The starting design is a 64-residue minibinder with three strands and a helix, set against Kelch-like protein 42. The structures and affinity changes described here are all predictions, with no binding measurements behind them.

Target sequence: MNQRPPSNCHPSKVYWHEILNGWLDLMGNMRSNFKLVAVNSKLYAIGGQAVSNVECYNPEQDAWNFVAPLPNPLAEFSACECKGKIYVIGGYTTRDRNMNILQYCPSADIWTLFETCDVHIRKQQMVSVEETIYIVGGCLHELGPNRRSSQSEDMLTVQSYNTITRQWLYLKENTSKSGLNLTCALHNDGIYIMSRDVTLSTSLEHRVFLKYNIFSDSWEAFRRFPAFGHNLLVSSLYLPNKTET

Starting design: SKKGYKPVVLFASPVLDENGEEKIELIVVYDEEENGEEKTKIESYVVKEEELASLIQKVLKRIQ

Computed backbone of the complex, before any changes:
Amino acid sequence: MNQRPPSNCHPSKVYWHEILNGWLDLMGNMRSNFKLVAVNSKLYAIGGQAVSNVECYNPEQDAWNFVAPLPNPLAEFSACECKGKIYVIGGYTTRDRNMNILQYCPSADIWTLFETCDVHIRKQQMVSVEETIYIVGGCLHELGPNRRSSQSEDMLTVQSYNTITRQWLYLKENTSKSGLNLTCALHNDGIYIMSRDVTLSTSLEHRVFLKYNIFSDSWEAFRRFPAFGHNLLVSSLYLPNKTET
Amino acid sequence: SKKGYKPVVLFASPVLDENGEEKIELIVVYDEEENGEEKTKIESYVVKEEELASLIQKVLKRIQ
Repeated sequence: MNQRPPSNCHPSKVYWHEILNGWLDLMGNMRSNFKLVAVNSKLYAIGGQAVSNVECYNPEQDAWNFVAPLPNPLAEFSACECKGKIYVIGGYTTRDRNMNILQYCPSADIWTLFETCDVHIRKQQMVSVEETIYIVGGCLHELGPNRRSSQSEDMLTVQSYNTITRQWLYLKENTSKSGLNLTCALHNDGIYIMSRDVTLSTSLEHRVFLKYNIFSDSWEAFRRFPAFGHNLLVSSLYLPNKTET
Repeated sequence: SKKGYKPVVLFASPVLDENGEEKIELIVVYDEEENGEEKTKIESYVVKEEELASLIQKVLKRIQ
């Protein structure tokens, strides 16, 4: 058995069922450039700096194994699970913008070209609901007659991509919040986001906690607080009901 | 939607308290049943970094 940790990843001691230690290790591993995606109780570490490697952690075996690599190394991409598959969107190849959406099928251990798009996105976060991938923040550029200016540095945007119809929708933007250096997670019908408030002219950084409601296409802000650094951590989990003894 | 499980989201961010000391803010998003309906609750805690793990354990056990 020739197993080794991801070569360009700092594999976390975070195992999805060890909540206490996982949170501390996740805070330390937010500095790595790989993407972590959970599918069917396994954890996939995808890519990273200048590599195409993909590794899968099986918590039952407590082991990492290499799986099919990305076709090309990518930077500034994002990844998420959607209906049991992994989707990789955006960023750069070594030579150009990545205009492709790649899909990974865990059961077949195969990456496929899912679609080539007219939009380019980088530095976004992604969550999914059913067959729809929500793209939060980042830099977006359209090619062709519907060209859009970049708004990533100064605006928080949301788009959706339906993996069945293959249609993009541009959703309500939040012009007073940063679309970069954010983290987000889905809870029910809301995308909860920790972001930066760009309306302040001071040197102090303030964090905002806000919600995008998927059904109403609307924003709600909860709080605003002074903050430092860019080490934001989010964890989504399904907490099992307490077992009676 | 998942029977036997409760969805929970945790956010952690370094913050400065009123004295300028470095702390961690934990934000917890979860559901609680009130009058037969699920209602989303958002809780916020500010603790020292070394206390964060025990706080998470307490909060998750209470929600569970």

The binder's first strand pairs with a target strand: Lys6, Val8, Leu10 and Ala12 make backbone hydrogen bonds to the target's Leu239, Leu237, Ser235 and Leu233. Binder Phe11 rests in a patch that includes target Tyr192, Met194 and Phe209. The second strand lies across target His187, Phe209 and Phe225, while the helix ends beside target Leu239. This design is the running best at the outset.

The first mutant changes Gln64 to Trp at the binder's C-terminus. The glutamine lies along target Leu239 through Lys242 and hydrogen bonds to the Pro240 backbone. The mutation is expected to reduce affinity. Tryptophan keeps that bond and reaches target Ile19, but leaves Asn241, and binder Asp31 loses its hydrogen bond to target His187. A flexible polar side chain may suit this partly polar loop better.

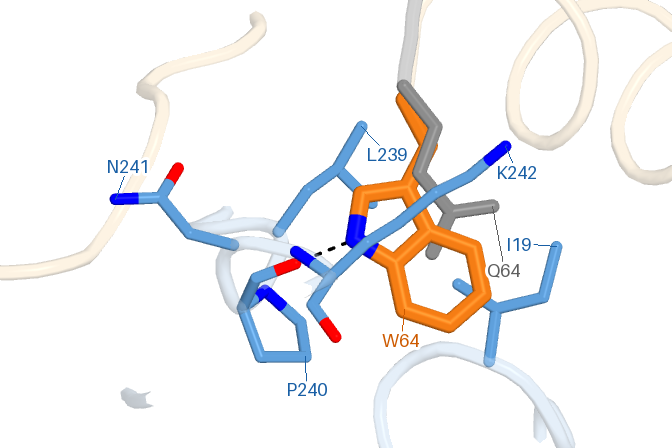
Gln64 to Trp near target Ile19 and Leu239 through Lys242, with the old side chain gray, the new one orange and target residues blue. Only one of the repeated predictions is pictured each time, with dashes for its possible hydrogen bonds; the text follows the consensus of the predictions, so the two can differ.

Next come Gly4 to Trp, Pro7 to Gln and Phe11 to Trp together. Gly4, in the opening loop, bonds to the backbone of target Asn241, Pro7 touches target His187 and Tyr238, and Phe11 occupies its hydrophobic patch. This mutant is expected to be a weaker binder. Trp4 reaches target Arg4 and Pro5, Gln7 hydrogen bonds to target Leu186, His187 and Ser236, and Trp11 to target Thr183. However, the binder shifts, and its Val8 and Val9 lose packing. The added bulk may unsettle the strand, though no single mutation can be blamed.

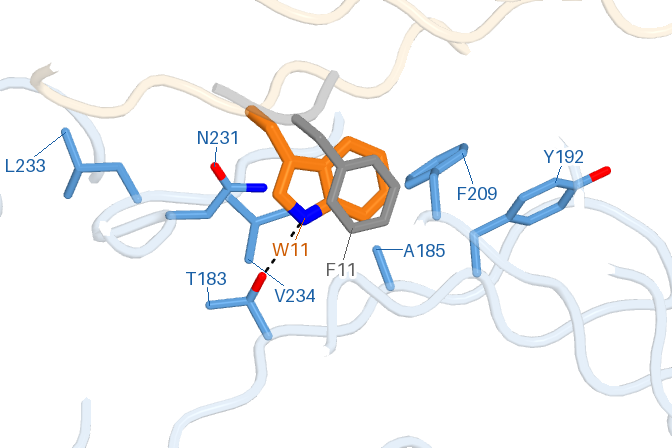
Phe11 to Trp among target Thr183, Tyr192, Phe209 and Val234.

Pro7 to Leu alone replaces the ring that sits against target His187 and Tyr238. It is expected to reduce affinity sharply. Leucine keeps only the His187 contact, and binder Val8 and Phe11 each lose some packing. Proline's compact, rigid shape probably helps seat the start of the strand.

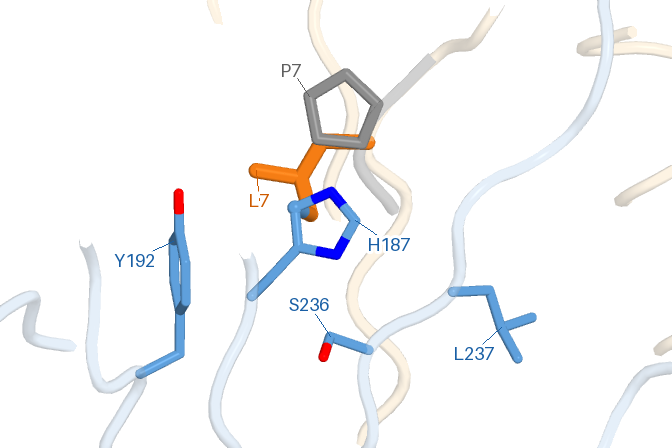
Pro7 to Leu near target His187, Tyr192 and Ser236, with the old binder overlaid on the new pose.

Val8 to Trp alters the next position, where valine bonds to the backbone of target Leu237 and nestles against Leu237 and Leu239. The result is expected to be a much weaker binder. Tryptophan only grazes target Ser235 and Ser236, the binder moves, and backbone bonds to target Leu237 and Asn241 disappear. The large ring apparently cannot fit while the strands stay paired.

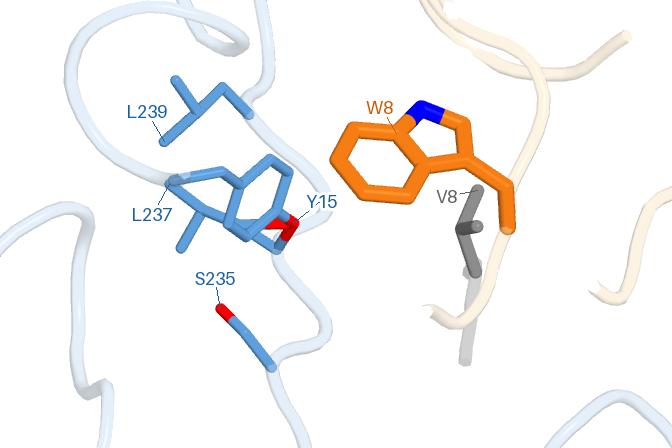
Val8 to Trp beside target Ser235, Leu237 and Leu239.

Another mutant combines Val8 to Trp with Leu16 to Trp and Glu22 to Arg. Val8 sits against the target's two leucines, while Leu16 and Glu22 both touch target Phe228. These mutations are expected to reduce affinity greatly. Trp8 now meets target Leu20, Trp16 covers target Phe228 and Gly229, and Arg22 hardly reaches the target. Backbone bonds to target Leu237 and Leu239 are lost, again suggesting that tryptophan at position 8 disrupts pairing.

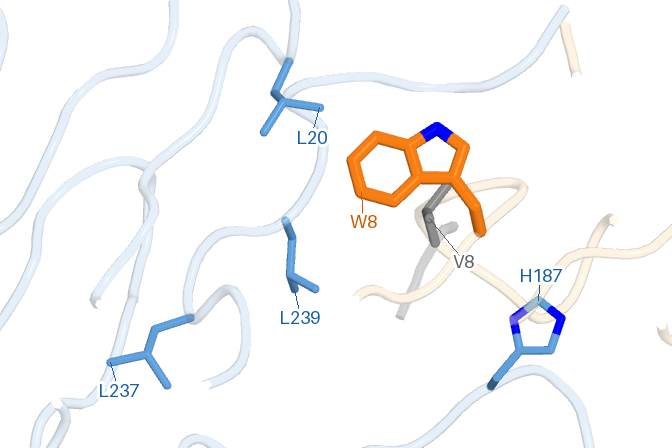
Val8 to Trp in the triple mutant, with target Leu20, Leu237 and Leu239.

Leu10 to Ile moves a side-chain branch on a residue whose backbone pairs with target Ser235. This is expected to give a weaker binder. Isoleucine preserves the pairing and adds contacts with target Leu24 and Leu237, while binder Val8 stops packing against Leu237 and binder Gln64 leaves target Leu239. The new packing may come at its neighbours' expense, but the contacts offer no clear explanation.

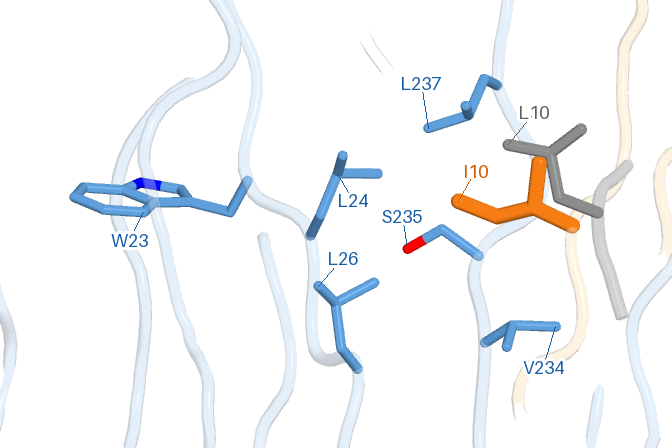
Leu10 to Ile near target Leu24, Ser235 and Leu237.

Ala12 to Met, Ile27 to Ala and Ile56 to Val are tried as a set. Ala12 pairs with target Leu233, Ile27 on the second strand leans on target Phe209, and Ile56 in the helix has no consistent target contact. The set is expected to reduce affinity. Met12 packs against target Trp23 and Leu233 and adds a backbone bond to Leu232, and Val56 finds target Leu20, but Ala27 scarcely reaches Phe209. Uncovering that ring may outweigh the gains.

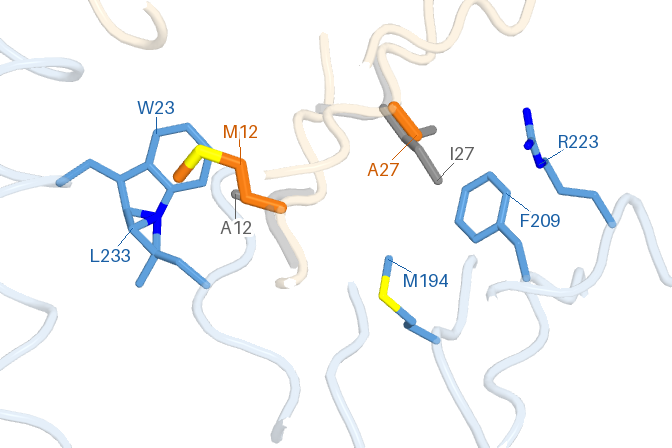
Ala12 to Met and Ile27 to Ala, with target Trp23, Phe209 and Leu233.

Glu25 to Met changes a second-strand residue that forms a salt bridge with target Arg223 and lies against Phe225. It is expected to enhance affinity greatly, and the mutant becomes the running best. Methionine gives up the salt bridge but stays on Phe225, where binder Ser13 joins it, and binder Ser44 now hydrogen bonds to Arg223. A flexible nonpolar chain likely suits the aromatic surface better than a carboxylate, which is costly to strip of water. Met25 is carried forward.

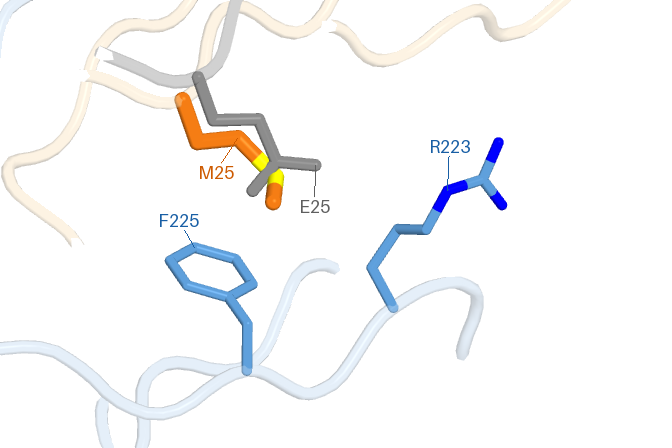
Glu25 to Met beside target Arg223 and Phe225.

On this background, Lys2 to Arg swaps a loop residue that makes no lasting contact with the target. Affinity is expected to stay about the same. Arginine settles against target Tyr238, but a contact so near a presumably mobile chain end may be worth little. The running best keeps lysine.

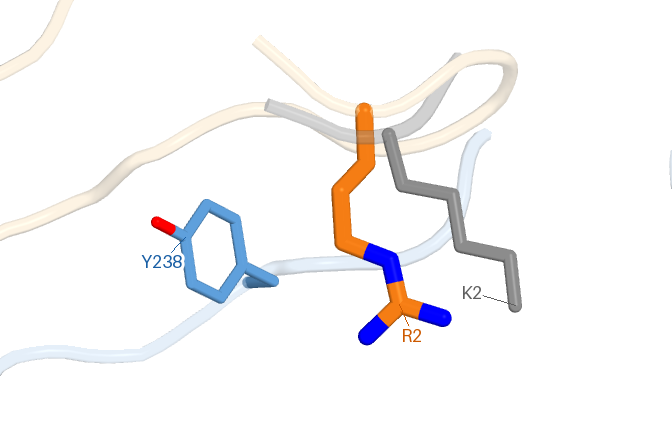
Lys2 to Arg next to target Tyr238.

The next mutant joins Leu16 to Trp with two helix mutations, Gln57 to Leu and Leu60 to Met. In the running best, Leu16 bonds to the backbone of target Pro226 and touches Phe228, Gln57 brushes target Trp16, and Leu60 rests on target Leu237 and Leu239. It is expected to bind about equally well and is not kept. The new tryptophan spreads over target Pro226 through Phe228, Leu57 meets target His17, and Met60 trades target Leu237 for Leu20. Extra contact at these edges seems to bring no net benefit.

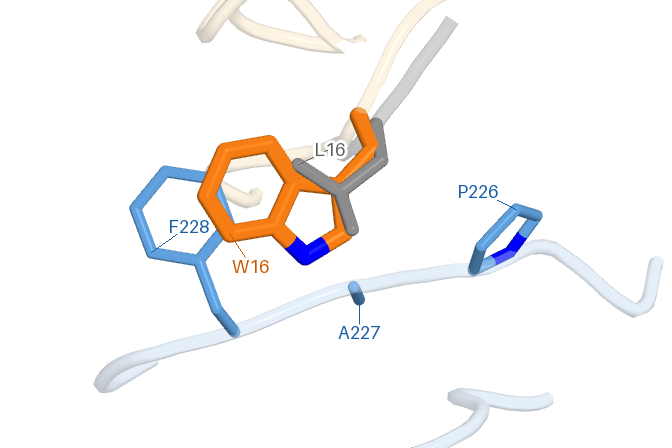
Leu16 to Trp along target Pro226, Ala227 and Phe228.

Tyr5 to Ser, Ile27 to Leu and Val29 to Phe involve two strands. Tyr5 lies over target Tyr238, Leu239 and Pro240, Ile27 touches target Phe209, and Val29 meets target His187, Tyr192 and Phe209. This mutant is expected to be a far weaker binder. It cannot be placed reliably on the target, so its contacts are unknown. Removing one aromatic anchor while crowding another patch is a possible cause.

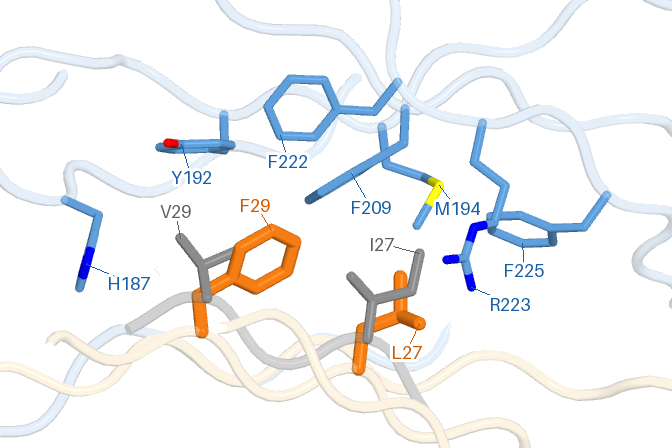
Val29 to Phe and Ile27 to Leu, with target His187, Tyr192 and Phe209.

Ile56 to Met changes a helix residue that touches target Val14 in the running best. It is expected to leave affinity essentially unchanged, so isoleucine stays. Methionine contacts target Leu26 instead, probably exchanging one modest hydrophobic contact for another.

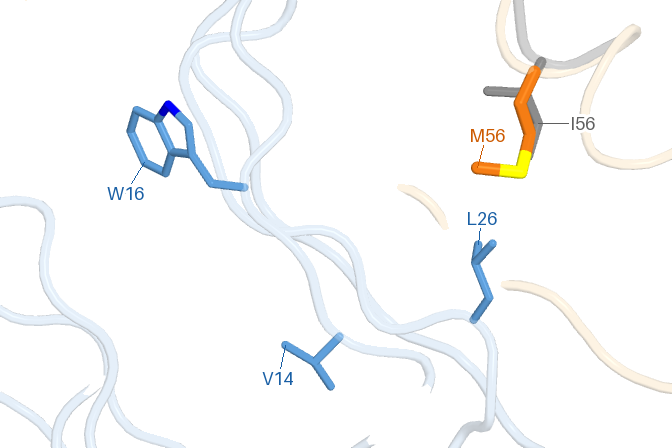
Ile56 to Met near target Val14, Trp16 and Leu26.

Back on the first strand, Val9 to Tyr enlarges a side chain that sits on target Ala185 and His187. The mutation is expected to reduce affinity. Tyrosine keeps both contacts, adds target Ser236, and hydrogen bonds to His187 and the backbone of target Leu186. Binder Val29, however, loses its hold on His187. The new bonds may not repay the cost of burying a hydroxyl and disturbing existing packing.

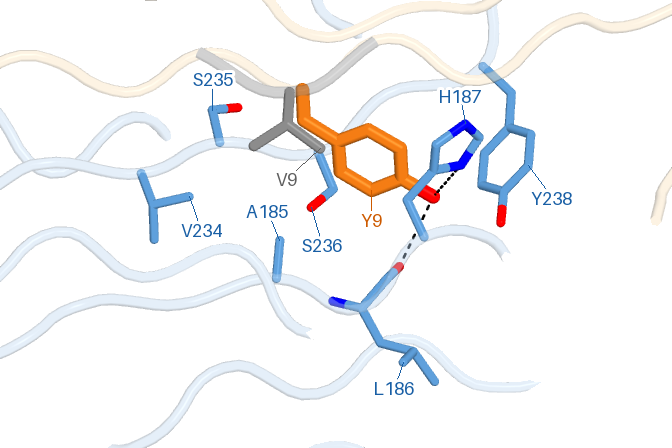
Val9 to Tyr among target Ala185, Leu186, His187 and Ser236.

Tyr5 to Glu, Val8 to Ile and Leu16 to Glu span the first strand. Tyr5 covers target Tyr238 through Pro240, Val8 pairs with target Leu237 and touches Leu239, and Leu16 engages target Pro226 and Phe228. The combination is expected to be a weaker binder. Ile8 keeps valine's contacts, but Glu5 retains only Tyr238 and Glu16 loses the backbone bond to Pro226. Charges on these largely nonpolar surfaces are plausible culprits, although neither is tested alone.

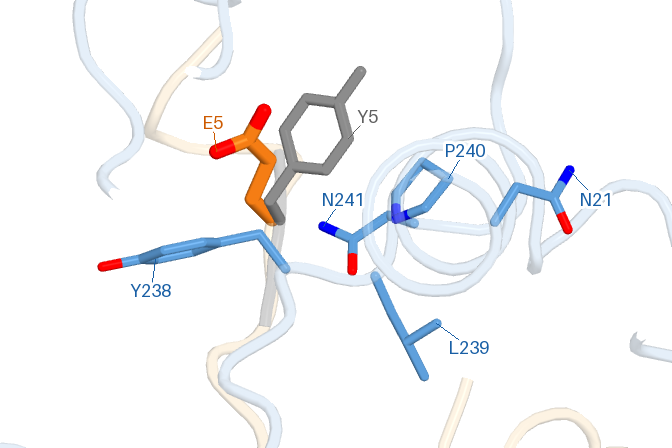
Tyr5 to Glu beside target Tyr238, Leu239 and Pro240.

Leu10 to Tyr, Ala12 to Arg and Val15 to Thr also lie along that strand. Leu10 pairs with target Ser235 and touches Leu237, Ala12 pairs with and touches target Leu233, and Val15 rests on target Phe225. Together they are expected to enhance affinity, and all three enter the running best. Tyr10 and Arg12 preserve the backbone bonds while packing against Ser235 and Leu233, respectively. Thr15 stays on Phe225 and adds a hydrogen bond to the backbone of target Pro226, while binder Ser13 and Ile27 gain contact with target Met194. Threonine offers a hydroxyl in a valine-like shape, which may help, but the credit belongs to the set.

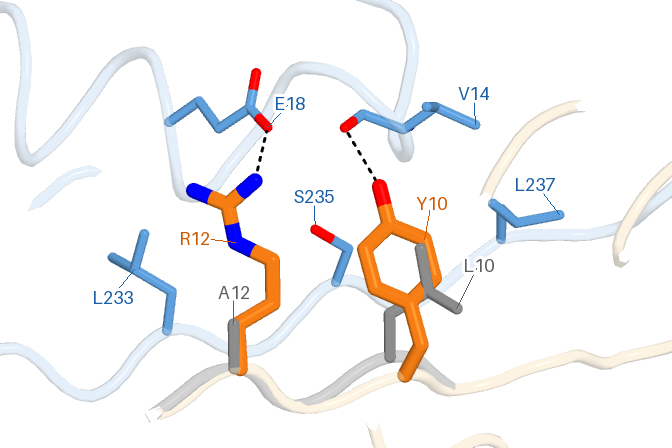
Leu10 to Tyr and Ala12 to Arg, with target Glu18, Leu233, Ser235 and Leu237.

That mutant is the best design overall. It carries Leu10 to Tyr, Ala12 to Arg, Val15 to Thr and Glu25 to Met, has a confidently modelled interface, and is expected to be a much stronger binder than the starting design.

Final design: SKKGYKPVVYFRSPTLDENGEEKIMLIVVYDEEENGEEKTKIESYVVKEEELASLIQKVLKRIQ

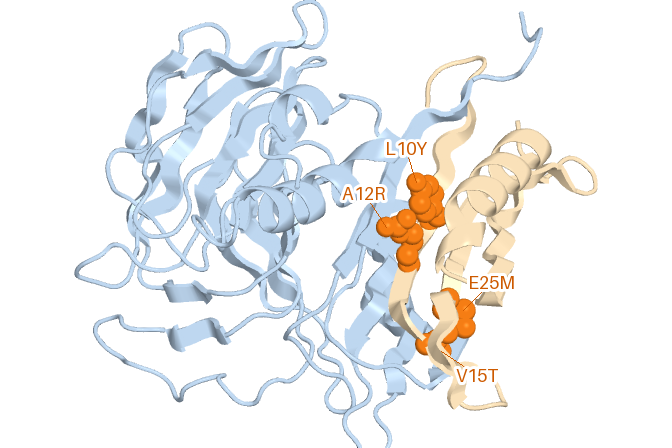
The final complex, with the target pale blue, the binder pale orange and the mutated side chains as orange spheres.

Against this target, the predictions favor an intact strand pairing through binder positions 6, 8, 10 and 12. They prefer compact residues at Pro7, Val8 and Val9, whereas positions 10 and 12 can take tyrosine and arginine, at least alongside Thr15. They also favor keeping hydrophobic cover: Tyr5 over target Tyr238 through Pro240, and Phe11, Ile27 and Val29 around target Phe209. The clearest single gain comes from methionine in place of glutamate at position 25, against target Phe225. The changes to avoid are added bulk at positions 7 to 9 and, on the evidence of combined mutants, small or acidic replacements for the hydrophobic anchors. New contacts that displace existing ones tend to lower the predicted affinity.